Target, Helper of Tim protein 13 from Saccharomycetales: MIETAIYGKTVDDQSRCVHWHLPKDVIAIRFKCCDKYYACFECHQELSSHPLEKYDLLDDANKHLIICGVCRHEMTFAEYYDYNSNLICPNCRSPFNPGCKLHYHLYFQNPPPAMC

Starting binder, a nanobody: QVQLVESGGGSVQAGGSLRLSCVASGDVDSILMMGWFRQAPGKEREGVAALIVDTGYAYYADSVKGRFTVSLDNAKNTVYLQMNSLKPEDTALYYCAAELRRPGQSSGRNANMYWGQGTQVTVSA

Predicted complex (target, then binder):
Amino acid sequence: MIETAIYGKTVDDQSRCVHWHLPKDVIAIRFKCCDKYYACFECHQELSSHPLEKYDLLDDANKHLIICGVCRHEMTFAEYYDYNSNLICPNCRSPFNPGCKLHYHLYFQNPPPAMC
Amino acid sequence: QVQLVESGGGSVQAGGSLRLSCVASGDVDSILMMGWFRQAPGKEREGVAALIVDTGYAYYADSVKGRFTVSLDNAKNTVYLQMNSLKPEDTALYYCAAELRRPGQSSGRNANMYWGQGTQVTVSA
């Protein structure tokens, strides 16, 4: 049995952490420098000692870069970004916090413009 | 399954413009994202622009922002790349790519991408 790990200062098993723990704060992001999912940017910066490297939303468009903390379903950025404000997990339908709060520029190279 | 066919490539002098087209056929209702990638000889393939089909949300590599525009004509299942203010460093084989929605669960680290054959763009000084 293999389940993809989510790293961070988590407060539950659904990727909520000491920094972001609203009910919809259930995703984690994969970092290029270590190829690990962390619950948030701050968790990665506090727990890692290596230089930050970010996946590129274009060059890495086919890679799974986001994981649902509820069901562990992995997604590309396009799969994560649902039709308009319908940010939900395509597997378990758990709602995700809207993209404005994720600060994409902290996680990815070539971040999209503001999504609000 | 989708098939992607690019067209519109060619040769142009620096500062010129070209418009690339990519027509999708097959299971087009399942397309989630369409994008443009490019590869110059001796270099790795790089992403240029992408568009999420249902929202029209577009995003670009820093090297082309302000010069290139991706757009979609849903009625023709065609994505375009308008390339303005072309530079010699834009010379490459340009590929259209698509990601399909996954109706069931998928494992592994990567989604399957569908690719066109490529169309050559050459920008002379």

The site spans the target's Leu57–His64 loop, its Phe77–Asp82 helix and a loop around Pro112. Numbering is sequential along each chain, not an antibody scheme. All complexes are modelled, and all binding outcomes are predicted from them rather than measured. Each variant alters the binder's running best, initially the starting design.

## Variant 1

Problem: Describe the predicted binding consequence of p.Leu32Phe + p.Glu99Val.

Solution: Decline. In CDR1, Leu32 rests against target Ala78 and Glu79, whereas phenylalanine only grazes the helix. In CDR3, Val99 reaches target Ala61 and Asn62 but gives up glutamate's hydrogen bond to Thr76. Either change could be responsible.

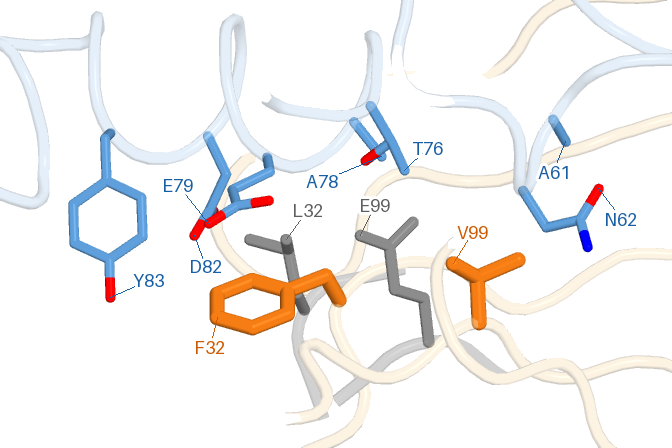
The p.Leu32Phe + p.Glu99Val changes near target Asn62, Thr76 and Ala78, with old side chains gray, new ones orange and target residues blue. The close-ups each come from a single predicted structure, whose polar contacts are dashed; the text follows the consensus of the predictions, so the two can differ.

## Variant 2

Problem: Is p.Gln105Pro + p.Asn110Tyr worse at binding than the running best?

Solution: No, it is predicted to be about equivalent. CDR3 position 105 stays peripheral. Tyr110 lies against target Asn62 and Lys63, which asparagine only brushes, and hydrogen-bonds to Lys63, yet the pair brings no clear gain.

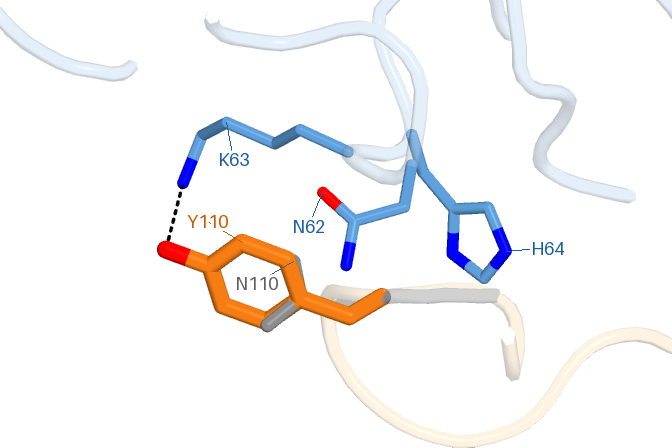
The p.Asn110Tyr change beside target Asn62, Lys63 and His64.

## Variant 3

Problem: Can you tell whether p.Thr55Gln + p.Ala111Tyr damages the interface?

Solution: Predicted binding likely holds. In CDR2, the longer Gln55 meets target Tyr81 and hydrogen-bonds to Ser85. CDR3 losses may offset this: position 111 releases target Asn62, and binder Arg109 loses its bonds to target Asp35 and His64.

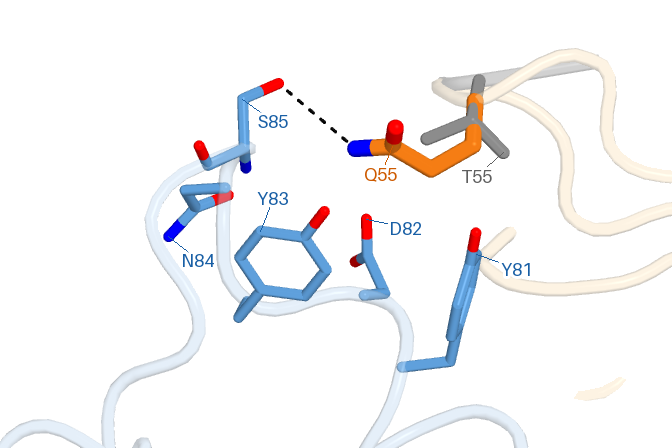
The p.Thr55Gln change near target Tyr81 and Ser85.

## Variant 4

Problem: What is predicted for binding with p.Met33Gly + p.Asn110Lys?

Solution: Decline, and a large one. No reliable binding arrangement emerges. Glycine removes the CDR1 side chain touching target Ala78, and lysine may be repelled by target Lys63, but neither cause is established.

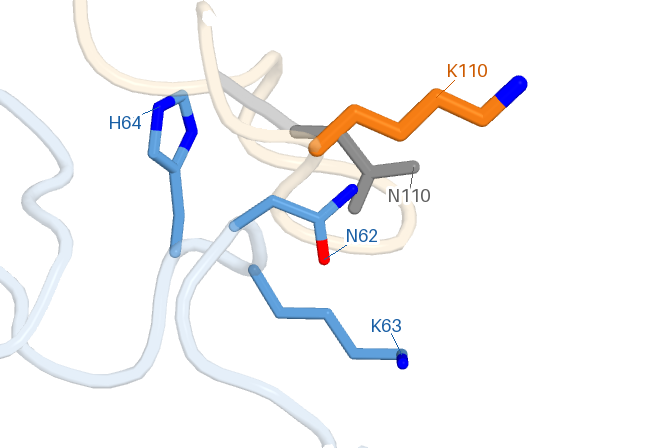
The p.Asn110Lys change, overlaid on the earlier pose, near target Asn62 and Lys63.

## Variant 5

Problem: Does p.Ala50Val + p.Tyr59Arg bind worse than the running best?

Solution: Yes, it is predicted to be far worse, and its placement is uncertain. In CDR2, Tyr59 normally covers target Leu57, Leu58, Phe77 and Pro112, a nonpolar patch that probably suits a ring better than a charge. Valine might also crowd target Leu58, which Ala50 skims.

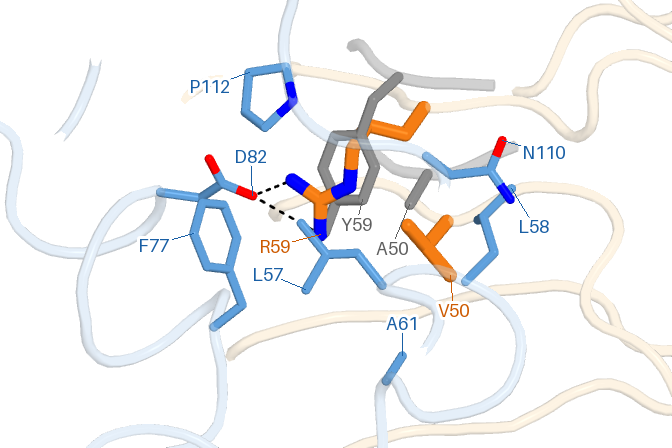
The p.Ala50Val + p.Tyr59Arg changes near target Leu57, Leu58 and Phe77.

## Variant 6

Problem: Would you expect p.Ile52Thr + p.Tyr59Arg to damage the interface?

Solution: Yes, predicted binding likely suffers. The smaller, polar Thr52 loses isoleucine's CDR2 contacts with target Ala78 and Tyr81. Arg59 hydrogen-bonds to the target's Leu57 backbone but leaves Phe77 and Pro112. Reduced nonpolar contact is a plausible cause.

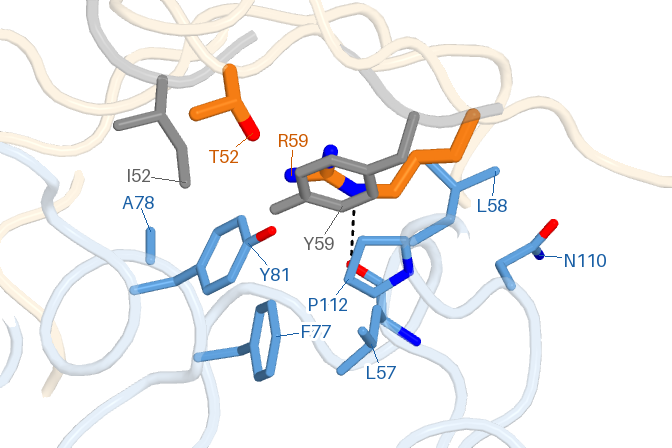
The p.Ile52Thr + p.Tyr59Arg changes near target Leu57, Phe77 and Tyr81.

## Variant 7

Problem: Give a verdict on the predicted effect of p.Ile52Gly + p.Arg102Phe on binding.

Solution: Decline, a steep one, with no dependable pose. Glycine removes Ile52's nonpolar bulk. Phenylalanine cannot reproduce CDR3 Arg102's hydrogen bonds to target His64, His73 and Glu74, or its salt bridge to Glu79. Both losses may matter.

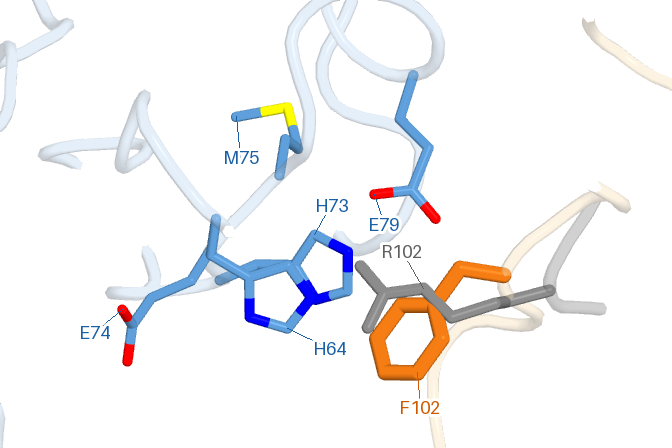
The p.Arg102Phe change, overlaid on the earlier pose, near target His64, His73 and Glu79.

## Variant 8

Problem: Is p.Ala50Gly + p.Ile52Thr a poorer binder than the running best?

Solution: Yes, it is predicted to be much poorer and cannot be placed with confidence. Every replacement of binder Ile52 so far accompanies a decline, suggesting that its nonpolar contacts matter, although none is tested alone.

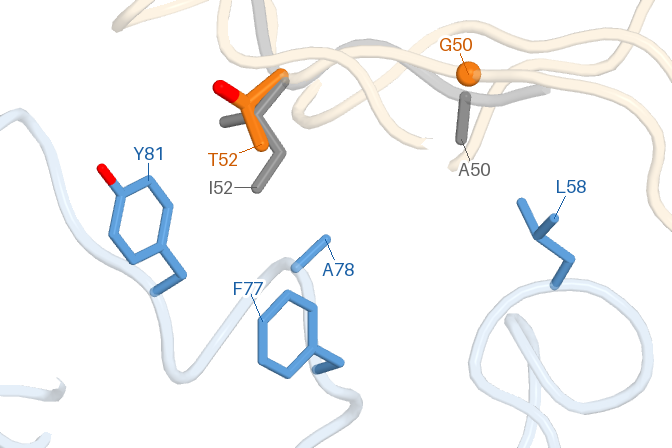
The p.Ala50Gly + p.Ile52Thr changes, overlaid on the earlier pose, near target Leu58, Ala78 and Tyr81.

## Variant 9

Problem: Can you tell whether p.Glu99Met + p.Asn110Tyr harms the interface?

Solution: It likely benefits predicted binding, and becomes the running best. Met99 gives up the hydrogen bond to target Thr76, but removes a negative charge near target Glu79 and contacts Ala61 and Asn62. Tyr110 again engages target Asn62 and Lys63. Variant 2 hints that methionine makes the difference. Variant 1 also removes the charge, however, so that alone guarantees nothing.

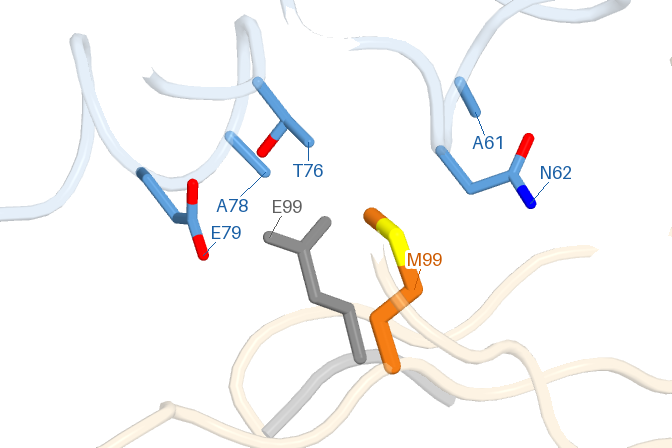
The p.Glu99Met change near target Ala61, Asn62 and Glu79.

## Variant 10

Problem: Describe the predicted binding consequence of p.Ser106Val + p.Arg109Tyr.

Solution: Negligible. CDR3 position 106 remains marginal. Tyr109 trades the salt bridge with target Asp35 for a hydrogen bond and keeps the backbone bond to His64. Relief from the target's positive Arg30 and Lys63 may compensate.

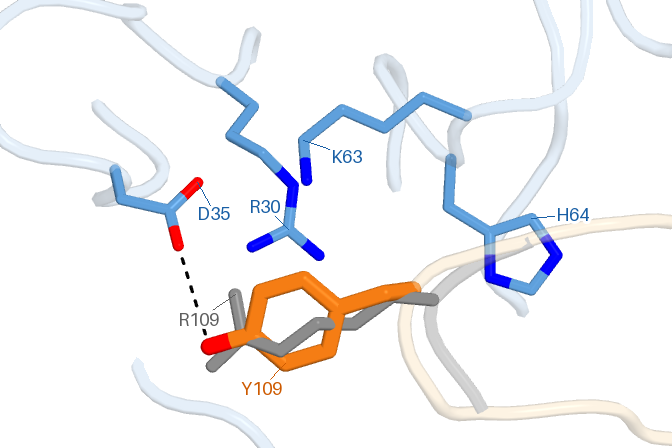
The p.Arg109Tyr change near target Arg30, Asp35 and His64.

## Variant 11

Problem: Is p.Tyr57Gly + p.Ala111Leu worse at binding than the running best?

Solution: Yes, it is predicted to be worse. Glycine removes the CDR2 ring lying against target Tyr81 and Pro112. Leu111 adds contact with target Thr76 and Glu79, apparently without making up the loss.

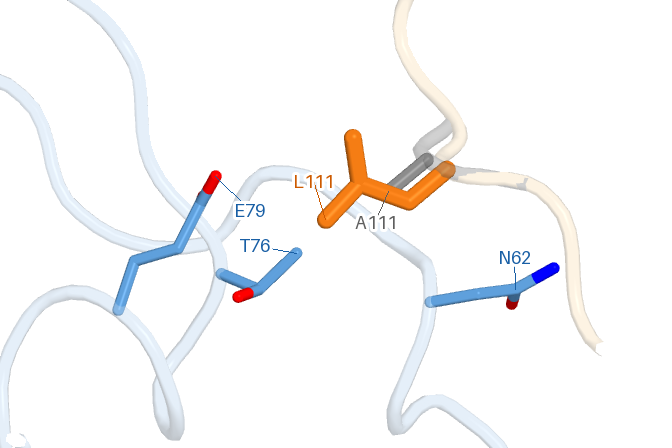
The p.Ala111Leu change near target Asn62, Thr76 and Glu79.

## Variant 12

Problem: Would you expect p.Asp54Gly + p.Ser107Thr to damage the interface?

Solution: No, predicted binding likely holds. Glycine removes a CDR2 negative charge near target Asp82 but offers no attraction in its place. In CDR3, Thr107, like serine, only brushes target His64.

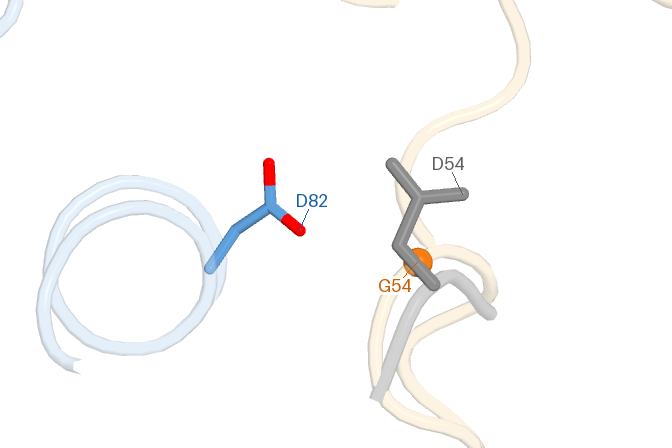
The p.Asp54Gly change beside target Asp82.

## Variant 13

Problem: What is predicted for binding with p.Asp54Arg + p.Ala111Thr?

Solution: Improvement, so both changes join the running best. Arg54 replaces a like charge near target Asp82 with a salt bridge. Thr111 keeps alanine's backbone bond to target Asn62 and adds hydrogen bonds to His64 and Glu79. Both gains plausibly contribute.

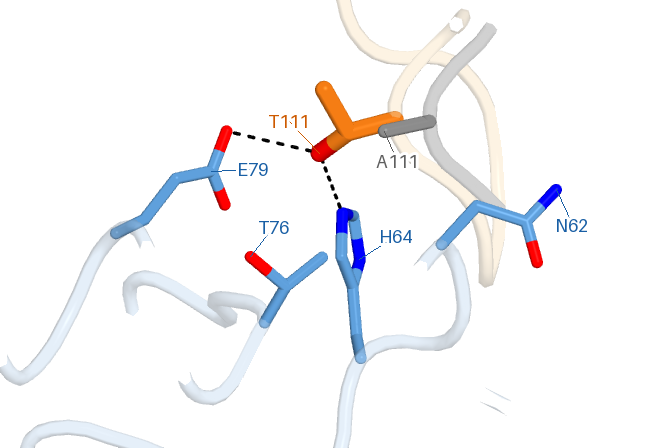
The p.Ala111Thr change near target Asn62, His64 and Glu79.

## Variant 14

Problem: Does p.Thr111Met + p.Met113Tyr bind worse than the running best?

Solution: Yes, predicted binding is worse. Met111 touches target Thr76 and Glu79 but, lacking a hydroxyl, loses the hydrogen bonds to His64 and Glu79. That may outweigh the new bond from CDR3 Tyr113 to the target's Asn62 backbone.

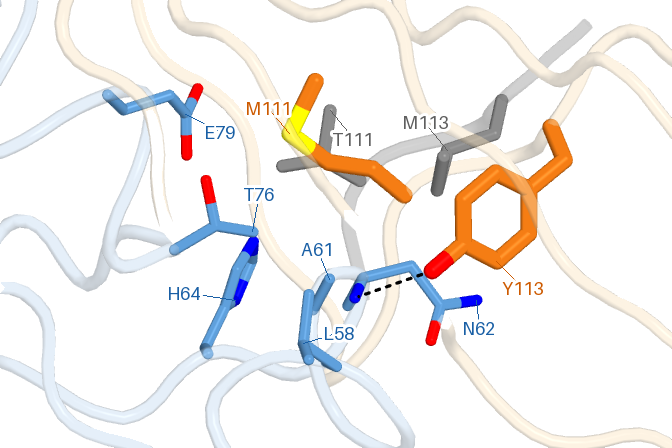
The p.Thr111Met + p.Met113Tyr changes near target Asn62, His64 and Glu79.

## Variant 15

Problem: Can you tell whether p.Met33Tyr + p.Met113Leu damages the interface?

Solution: It likely benefits predicted binding, and both changes are carried forward. Tyr33 keeps contact with target Ala78 and also reaches Ala61, bridging helix and loop. Leu113, like methionine, rests on target Asn62. The ring's wider coverage may explain the gain, though it is not tested separately.

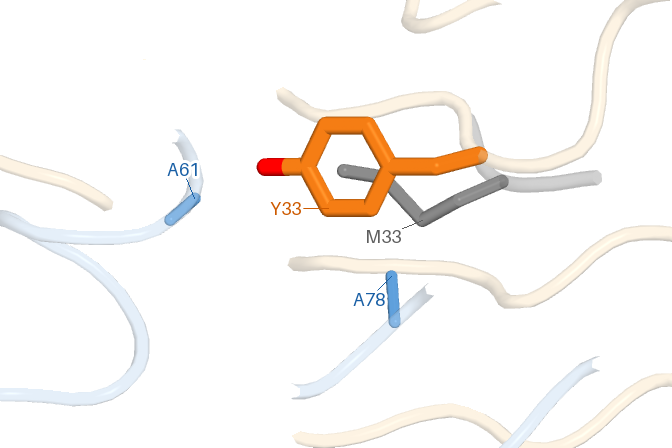
The p.Met33Tyr change near target Ala61 and Ala78.

## Variant 16

Problem: Give a verdict on the predicted effect of p.Gly104Ser + p.Tyr110Trp on binding.

Solution: Negligible, so neither change is kept. In CDR3, Ser104 gains contact with target Asn91, while Trp110 still covers target Asn62 and Lys63 but loses tyrosine's hydrogen bond.

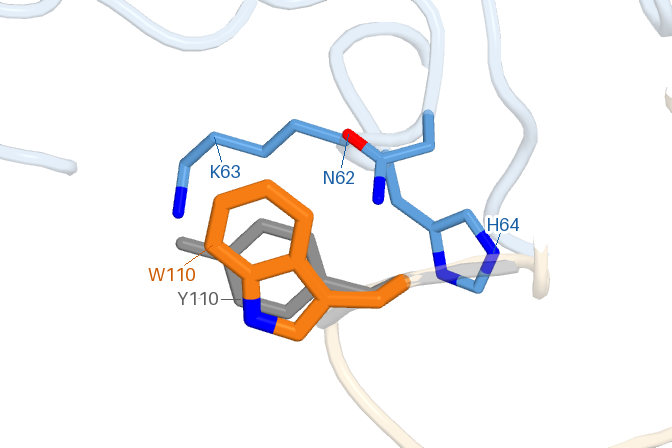
The p.Tyr110Trp change beside target Asn62 and Lys63.

## What the target favors

The overall best is variant 15, predicted to bind far better than the start: QVQLVESGGGSVQAGGSLRLSCVASGDVDSILYMGWFRQAPGKEREGVAALIVRTGYAYYADSVKGRFTVSLDNAKNTVYLQMNSLKPEDTALYYCAAMLRRPGQSSGRYTNLYWGQGTQVTVSA

It carries p.Met33Tyr + p.Asp54Arg + p.Glu99Met + p.Asn110Tyr + p.Ala111Thr + p.Met113Leu.

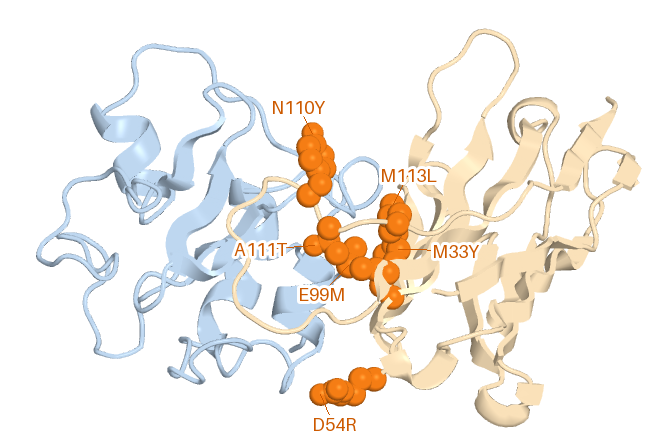
The final complex, with the target pale blue, the binder pale orange and side chains that differ from the start as orange spheres.

The predictions favor a nonpolar and aromatic CDR2 core of Ile52, Tyr57 and Tyr59 against target Leu57, Leu58, Phe77, Tyr81 and Pro112, with binder Leu32 and Tyr33 covering target Ala78. The target's acidic Glu79 and Asp82 appear to suit a positive residue at binder position 54, uncharged methionine at 99 and a small hydrogen-bonding side chain at 111. CDR3 holds target Asn62 and His64 through backbone bonds, accepts either tyrosine or tryptophan at 110, and accommodates leucine at 113.

The predictions disfavor variants that shrink binder positions 33, 52 or 57, put arginine at 59, or replace Thr111 with methionine. Because the changes come in pairs, these single-position preferences remain inferences.